Substitutions in an antibody Fv modelled against a DUF7668 domain

The target, a DUF7668 domain-containing protein from Pseudomonadota: MQSMDCAAVDLVKHVVELLVAGEFDAAAQVASYSRLSAEDIAEAIRSYGCILINPPSHVWQELDVISVAIAAQPTWSVVCNLWTLEEGRSDLSLVCTIAMPAGIDGPSIEIDGIYVR

The starting antibody Fv: VH: EVQLQESGPSLVKPSQTLSLTCSVTGDSITSDIWSWIRKFPGNKLEYMGYISYGGSAYYHPSLKSRISITRDTSKNQYYLQLNSVTTEDTATYYCASVTGDVWGAGTTVTVSS VL: DIVLTQSPATLSVTPGDSVSLSCRASQSLDKKVHWYQQKSHESPRLLIKYASTLESGIPSRFSGSGSGTDFTLSINSVETEDFGMYFCQQQKKLPLTFGGGTKLEIK

Modelled complex:
């Protein structure tokens, strides 16, 4: 399995931190594309009904990552469990796509969804 | 069994920093979320904040400018600092798990000249 | 912030009486309310979590009910060790908040 670059991991971390802070407009703006509007993101989190918290630091070394072998550029599908005050590690997950476009200024992120898995 | 114990001064002068320690035994402080709660004269409880699994802290908005919650995982302790105290910070201070199933005995802090 | 209003402020009873303590929230909590007991010179003790789930080791004379904005702690046949303060606490939204408490005292 190909490992993601540190900058790619940091981008996932940044999006999660914005979700925990309730900054859904900012989270959507960080993404180069998001299937969910800021309002959709807020509703997914609200309907789950738990309080998001920042994950422990070891999570960032243990992300569920699948390389997208047919992509024209280095691309990964990432599933990141969100953490809650009530549960610790929760079943609610951020699903995103990370790409490293050739010859440019670092990774891009696409927010694919927020799902209970 | 998990046990929590507060320690620190019982008297602090106005404008000084209140510093308290919570010692945790029977569990690692990295395996749960730990909070500071205070009870004012008159039985009002205030949830001051917490420190989570990764060391990130949450603070009550009214305290955010002067509160700090930190930890030392090697000592299995977490700490409260409250800057610029006034007599209105006189309270009994508790450490507790965030879900409230384990509490320390509490320590009474008086802010007075 | 979510405000929790507890009533009555003081409840005077004789041991053996059954009582109900009210907690009303300024917005819906679903079932995300916890109840604590605090006796003189002791720390708070968790009694009920998530409105109705009895914490391990708590006597079965304690029960909780409600959802949304109205919650009740019931004590069936009050015992002498039950006198003290009772607090509700919400865990729906940060900052976490407590009610003002109900004092249960001997008549």
């Amino acid at each position: 399995m190909q490992s993601m670059d540190c900058a790619a991991v940091d981008l996932v971390k940044h999006v999660v931190e914005l979700l925990v802070a309730g900054e859904f407009d900012a989270a959507a703006q960080v993404a180069s594309y998001s299937r969910l509007s800021a309002e959709d993101i807020a509703e997914a989190i609200r309907s789950y009904g738990c309080i998001l918290i920042n994950p422990p630091s070891h999570v960032w070394q243990e992300l569920d990552v699948i390389s997208v072998a047919i992509a024209a550029q280095p691309t990964w599908s990432v599933v990141c469990n969100l953490w809650t005050l009530e549960e610790g590690r929760s079943d609610l997950s951020l699903v995103c796509t990370i790409a490293m476009p050739a010859g440019i200024d670092g990774p891009s992120i696409e927010i694919d969804g927020i799902y209970v898995r | 069994e998990v046990q929590l114990q507060e320690s620190g001064p019982s008297l602090v002068k106005p404008s000084q920093t209140l510093s308290l320690t919570c010692s945790v035994t029977g569990d690692s402080i990295t395996s749960d979320i730990w909070s500071w709660i205070r009870k004012f004269p008159g039985n009002k409880l205030e949830y001051m904040g917490y420190i989570s699994y990764g060391g990130s802290a949450y603070y009550h908005p009214s305290l955010k400018s002067r509160i700090s919650i930190t930890r030392d995982t090697s000592k299995n302790q977490y700490y409260l600092q409250l800057n610029s105290v006034t007599t209105e910070d006189t309270a009994t201070y508790y450490c507790a798990s965030v879900t409230g199933d384990v509490w320390g005995a509490g320590t009474t802090v008086t802010v007075s000249s | 912030d979510i405000v929790l209003t507890q009533s009555p402020a003081t409840l005077s009873v004789t041991p053996g009486d059954s009582v109900s303590l009210s907690c009303r929230a300024s917005q819906s909590l679903d079932k995300k309310v916890h109840w604590y007991q605090q006796k003189s010179h002791e720390s708070p003790r968790l009694l009920i979590k998530y409105a109705s789930t009895l914490e391990s080791g708590i006597p079965s004379r304690f029960s909780g009910s409600g959802s949304g904005t109205d919650f009740t702690l019931s004590i069936n046949s009050v015992e002498t060790e039950d006198f003290g303060m009772y607090f509700c606490q919400q865990q729906k939204k940060l900052p976490l908040t407590f009610g003002g408490g109900t004092k249960l005292e001997i008549k």

The site lay mainly on target loops, from Gly49 to Pro56 and from Trp83 to Gly88. Heavy-chain Ile33, Tyr50 and Val98 and light-chain Gln91 gathered around target Leu85. Heavy-chain Tyr53 lay against target Pro56 and Trp83, light-chain Leu94 met target Ile51, and light-chain Lys32 paired with target Glu86. Residues are numbered sequentially along each chain, not by an antibody scheme.

Nothing was tested at the bench; all structures and effects on binding came from a model. Each step was compared with the working design, the best found up to that point.

1. Heavy-chain Tyr53Leu was predicted to be strongly deleterious. The tyrosine in CDR-H2 had rested against target Ile53, Pro56, Trp83 and Gly88, whereas the leucine variant could not be placed reliably. In this setting, the broad ring may have been needed to steady the loop on the target.

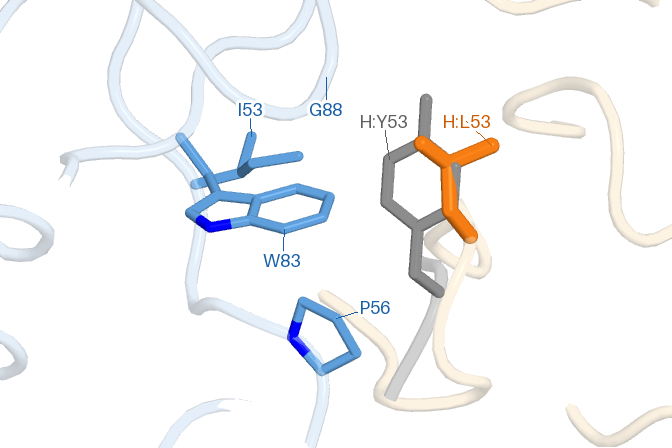
Heavy-chain Tyr53Leu beside target Ile53, Pro56, Trp83 and Gly88, with the old side chain gray, the new one orange and target residues blue. Dashes in these pictures mark polar contacts in a single prediction; some don't hold up in repeat predictions, and the text doesn't count them.

2. Heavy-chain Tyr50Arg made the antibody far less likely to bind, by the model. This CDR-H2 tyrosine had covered target Ile53 and Leu85, and with arginine no dependable complex emerged. Those hydrocarbon side chains probably offered nothing to compensate for burying a charge.

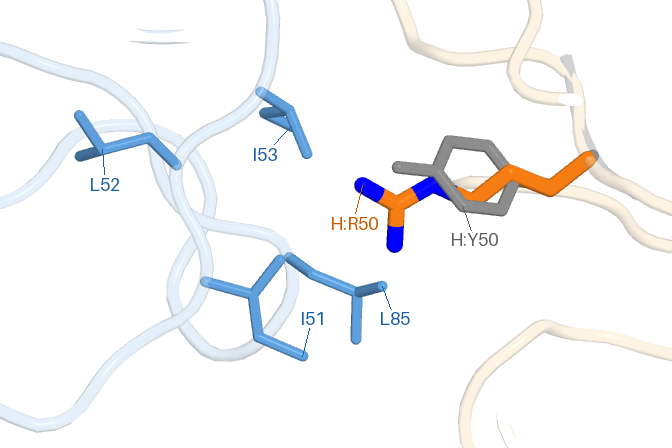
Heavy-chain Tyr50Arg, overlaid on the earlier pose, near target Ile53 and Leu85.

3. Light-chain Lys32Val underperformed badly in silico. The CDR-L1 lysine had made a salt bridge with target Glu86 and a hydrogen bond to the backbone of target Gly49. A valine side chain can do neither, which may explain why the binding mode became uncertain.

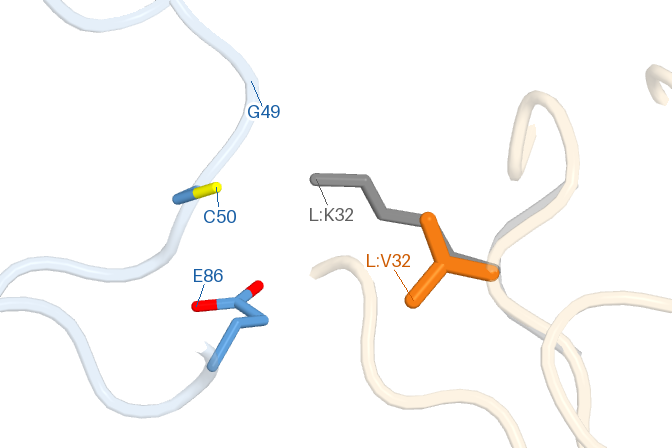
Light-chain Lys32Val, overlaid on the earlier pose, near target Gly49 and Glu86.

4. Heavy-chain Ile33Val was predicted to be neutral. Isoleucine in CDR-H1 had packed against target Leu85, while valine only grazed target Ile53 and Leu85. A slightly smaller nonpolar residue seemed tolerable, but it brought no gain, and the working design kept isoleucine.

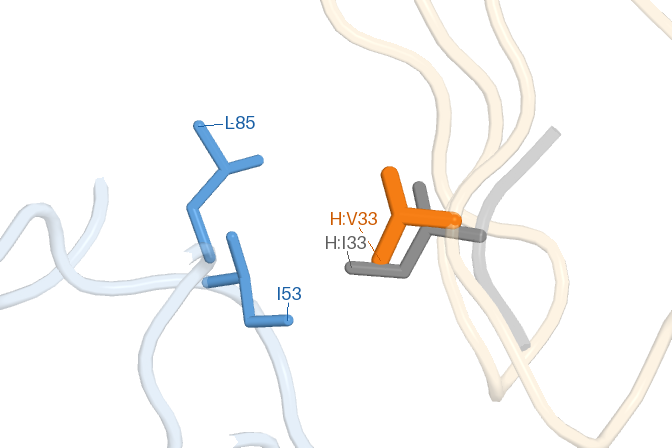
Heavy-chain Ile33Val beside target Ile53 and Leu85.

5. Light-chain Lys32Pro was predicted to weaken binding severely, and its placement was unresolved. Like valine, proline could not supply the lysine's bonds to target Gly49 and Glu86. Its ring may also have constrained the loop backbone.

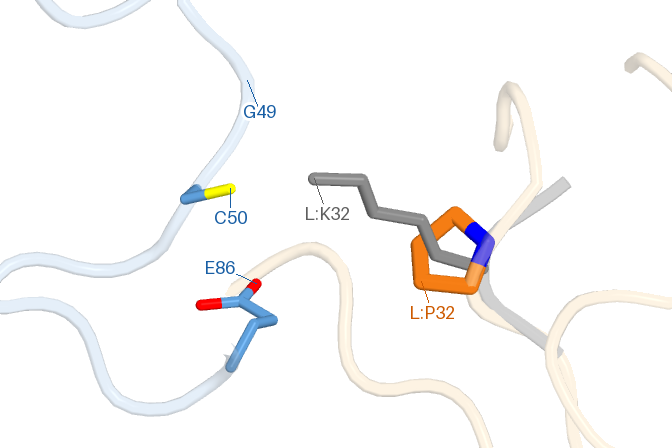
Light-chain Lys32Pro, overlaid on the earlier pose, near target Gly49 and Glu86.

6. Light-chain Leu96Val was much less likely to bind, by the model, which found no convincing arrangement for it. The CDR-L3 leucine had only brushed target Ile51 and Leu85, so its contacts did not explain so large a loss. It may have helped to support neighbouring antibody residues.

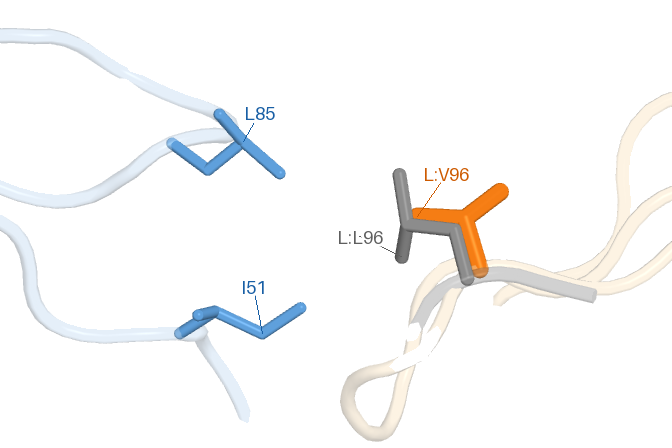
Light-chain Leu96Val beside target Ile51 and Leu85.

7. Heavy-chain Ile33Glu was predicted to be highly deleterious and gave no trustworthy pose. It replaced a nonpolar partner of target Leu85 with a carboxylate, which is costly to remove from water. Since valine had been tolerated, chemical character probably mattered more here than exact size.

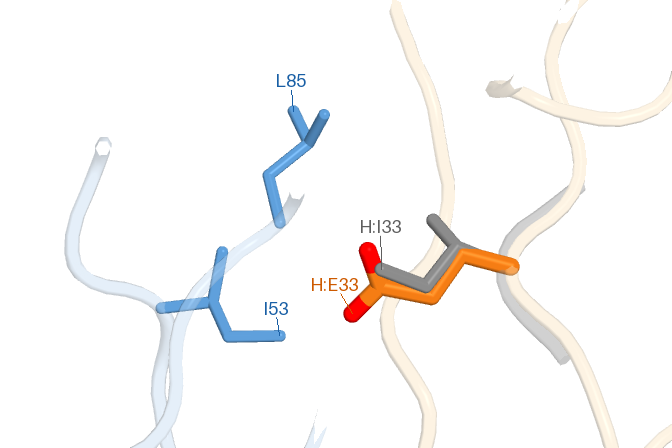
Heavy-chain Ile33Glu, overlaid on the earlier pose, near target Ile53 and Leu85.

8. Light-chain Leu94Val underperformed in silico, though less severely than the preceding variant. This CDR-L3 leucine had lain against target Ile51, and the valine complex was too uncertain to interpret. The shorter side chain may have failed to reach that surface.

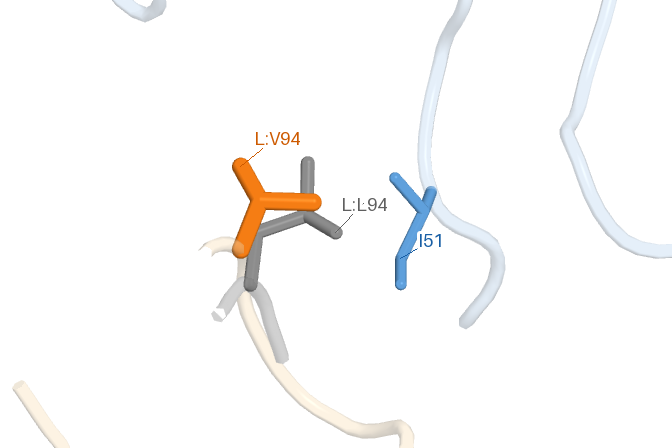
Light-chain Leu94Val beside target Ile51.

9. Heavy-chain Tyr53His was predicted to weaken binding greatly. The model could not settle on a complex, although histidine retained an aromatic ring. Being smaller and more polar, it was perhaps a poor match for target Ile53, Pro56 and Trp83.

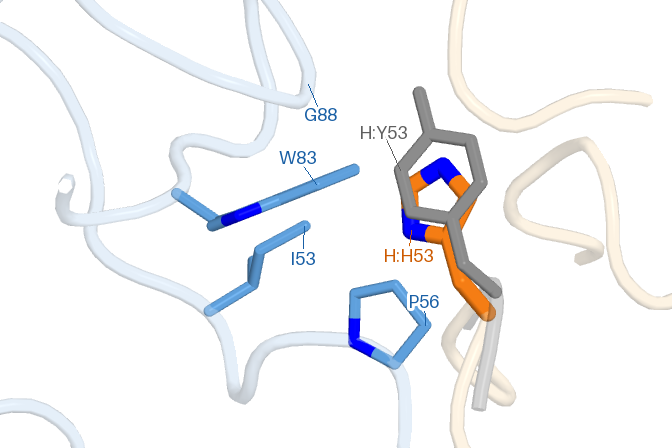
Heavy-chain Tyr53His beside target Ile53, Pro56, Trp83 and Gly88.

10. Light-chain Leu96Asp fell far short of the working design in silico, without a reliable pose. A charge near target Ile51 and Leu85 was plausibly unfavorable. Valine had fared badly too, however, suggesting that leucine's shape mattered as well as its nonpolar character.

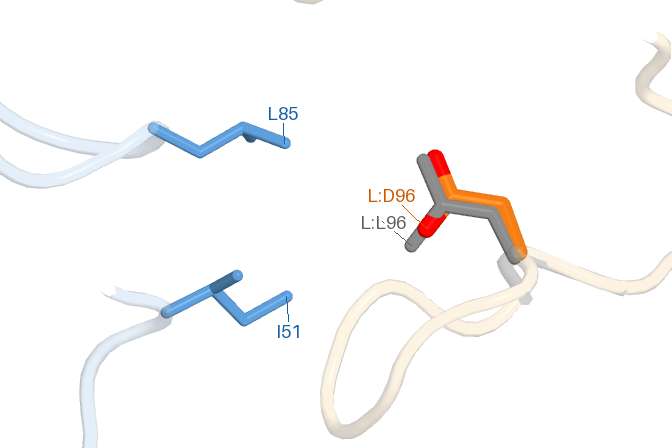
Light-chain Leu96Asp, overlaid on the earlier pose, near target Ile51 and Leu85.

11. Heavy-chain Tyr50Asp was far less likely to bind, by the model, and could not be positioned with confidence. It exchanged the ring covering target Ile53 and Leu85 for a short acid. Charges of both signs had now been disfavored here, as expected of a hydrophobic patch. The starting sequence remained the working design.

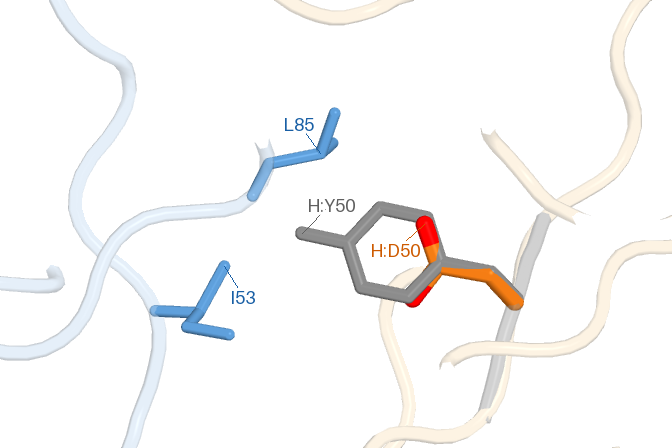
Heavy-chain Tyr50Asp, overlaid on the earlier pose, near target Ile53 and Leu85.

12. Heavy-chain Ser52Asp was predicted to strengthen binding greatly and entered the working design. Serine had made only glancing contact with target Asn54. Aspartate packed against target Ile53 and Asn54 and hydrogen-bonded to both the backbone and side chain of Asn54. Heavy-chain Gly54 also gained a backbone-to-backbone hydrogen bond with that asparagine, and heavy-chain Ser56 bonded to it too, while heavy-chain Tyr53 lost contact with target Gly88. This carboxylate had hydrogen-bond donors to meet, and the resulting network probably anchored CDR-H2.

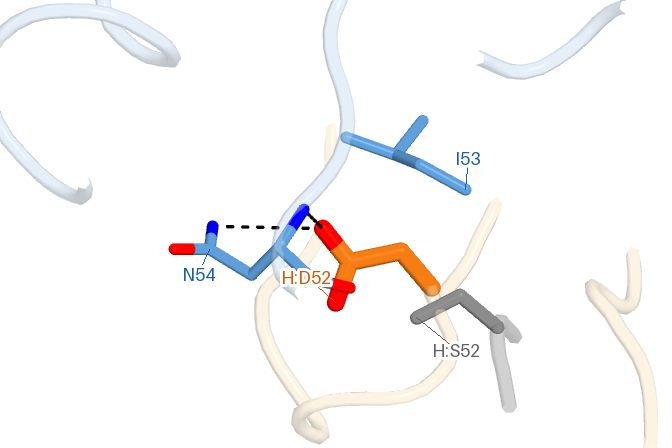
Heavy-chain Ser52Asp beside target Ile53 and Asn54.

13. Light-chain Lys32Gln was predicted to be strongly deleterious. Glutamine preserved the hydrogen bond to target Gly49 but not the salt bridge to target Glu86, and the backbone bond between heavy-chain Gly54 and target Asn54 also disappeared. Together with valine and proline, this pointed to the positive charge as the important feature.

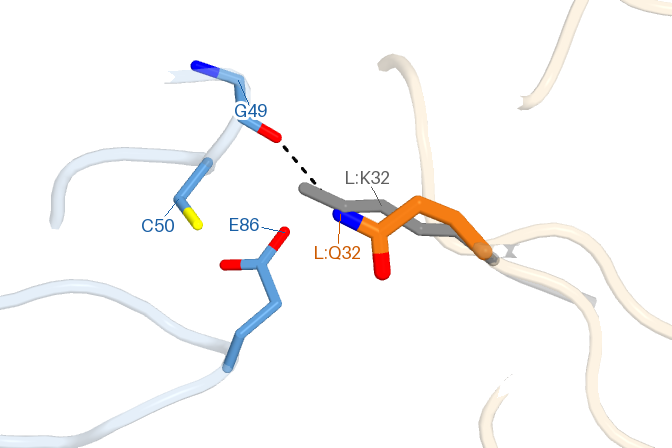
Light-chain Lys32Gln beside target Gly49, Cys50 and Glu86.

14. Heavy-chain Ser56Asp underperformed by a wide margin in silico. Serine had packed against and hydrogen-bonded to target Asn54, which aspartate scarcely reached. Heavy-chain Asp52 lost its bond to the Asn54 backbone, and both it and heavy-chain Ile33 drew away from target Ile53, although heavy-chain Tyr53 regained target Gly88. Repulsion between the nearby aspartates may have disturbed the loop.

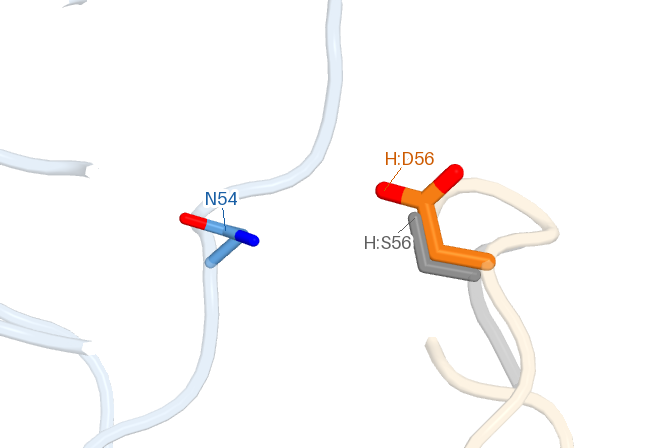
Heavy-chain Ser56Asp beside target Asn54, with the earlier antibody overlaid on the new pose.

15. Heavy-chain Tyr50Met was less likely to bind, by the model. Methionine kept the contact with target Leu85, and heavy-chain Tyr53 again reached target Gly88. However, heavy-chain Asp52 lost its packing and side-chain bond with target Asn54, and heavy-chain Gly54 lost its backbone bond. The rigid ring may have held CDR-H2 in register better than a flexible chain could.

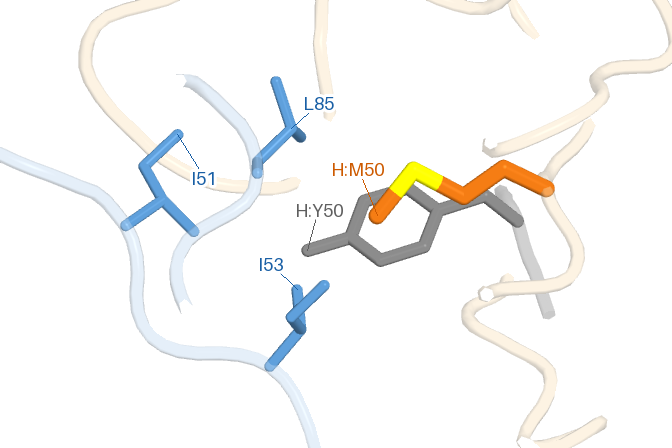
Heavy-chain Tyr50Met beside target Ile51, Ile53 and Leu85.

16. Heavy-chain Tyr53Asp was predicted to weaken binding sharply, leaving the pose in doubt. In the working design, the tyrosine lay against target Ile53, Pro55, Pro56 and Trp83. A short, charged side chain was probably ill suited to this largely nonpolar surface.

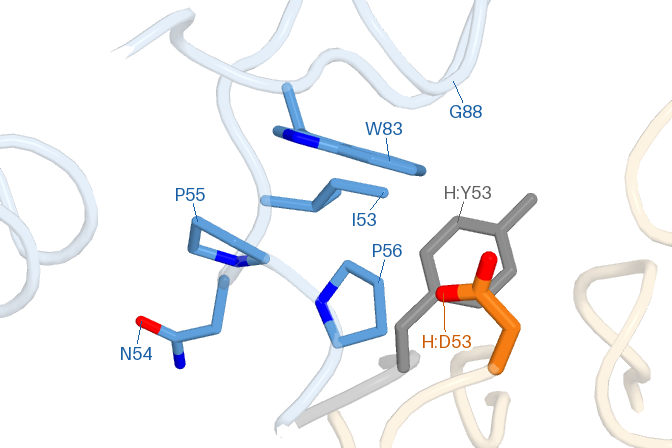
Heavy-chain Tyr53Asp near target Ile53, Pro55, Pro56 and Trp83.

17. Heavy-chain Tyr53Leu was predicted to be beneficial and was carried forward. Leucine kept the packing against target Ile53, Pro56 and Trp83, giving up Pro55. The same substitution had been strongly disfavored in step 1, and the backgrounds differed only by heavy-chain Ser52Asp. With the loop anchored at target Asn54, a compact hydrophobic residue may have sufficed, though the contacts did not show why it surpassed tyrosine.

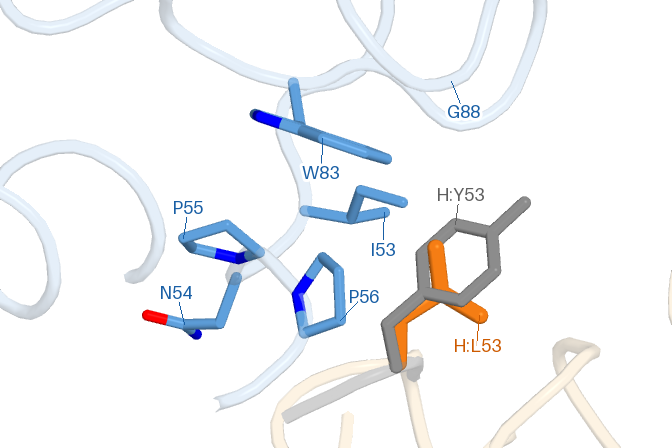
Heavy-chain Tyr53Leu near target Ile53, Pro55, Pro56 and Trp83.

18. Heavy-chain Ser56Met outperformed the working design in silico and was retained. Serine's hydrogen bond to target Asn54 gave way to methionine packing against the same residue. That bond was evidently dispensable, and the longer, uncharged side chain may have covered the asparagine without repelling heavy-chain Asp52.

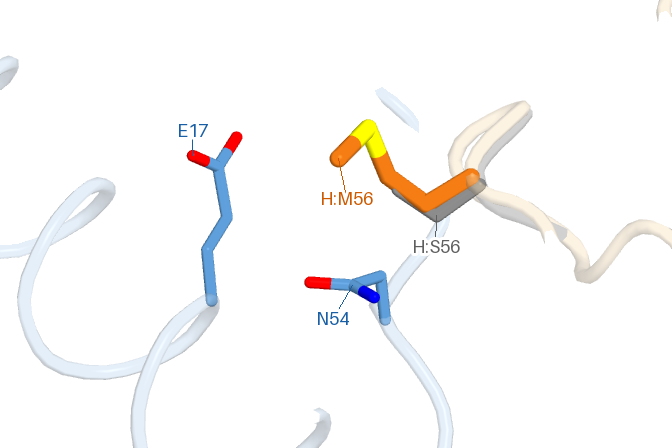
Heavy-chain Ser56Met near target Glu17 and Asn54.

The best design overall carried heavy-chain Ser52Asp/Tyr53Leu/Ser56Met, all in CDR-H2. It was far more likely to bind than the starting antibody, by the model, and its interface was predicted with confidence.

The final sequence: VH: EVQLQESGPSLVKPSQTLSLTCSVTGDSITSDIWSWIRKFPGNKLEYMGYIDLGGMAYYHPSLKSRISITRDTSKNQYYLQLNSVTTEDTATYYCASVTGDVWGAGTTVTVSS VL: DIVLTQSPATLSVTPGDSVSLSCRASQSLDKKVHWYQQKSHESPRLLIKYASTLESGIPSRFSGSGSGTDFTLSINSVETEDFGMYFCQQQKKLPLTFGGGTKLEIK

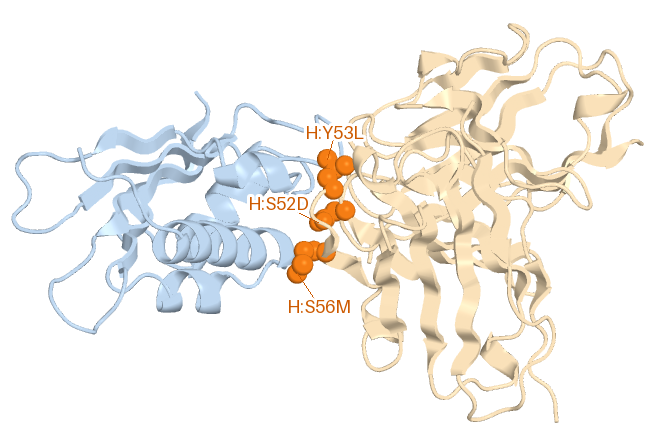
The final complex, with the target pale blue, the antibody pale orange and the side chains changed from the start as orange spheres.

The predictions favored a hydrophobic centre with specific polar anchors. Target Ile51, Ile53 and Leu85 were best served by isoleucine or valine at heavy-chain 33, tyrosine at heavy-chain 50, and leucine at light-chain 94 and 96. Heavy-chain Val98 and light-chain Gln91 also met target Leu85 but were never varied. One anchor was the positive charge of light-chain Lys32, facing target Glu86. The other was heavy-chain Asp52, bonded to target Asn54 alongside the backbone of heavy-chain Gly54. With that aspartate present, the model preferred leucine at heavy-chain 53, against target Pro56 and Trp83, and methionine at heavy-chain 56; without it, tyrosine was preferred at 53. The changes to avoid, on these predictions, were placing charges against the nonpolar surfaces, shortening the light-chain leucines, removing the lysine's charge, and adding another acid at heavy-chain 56.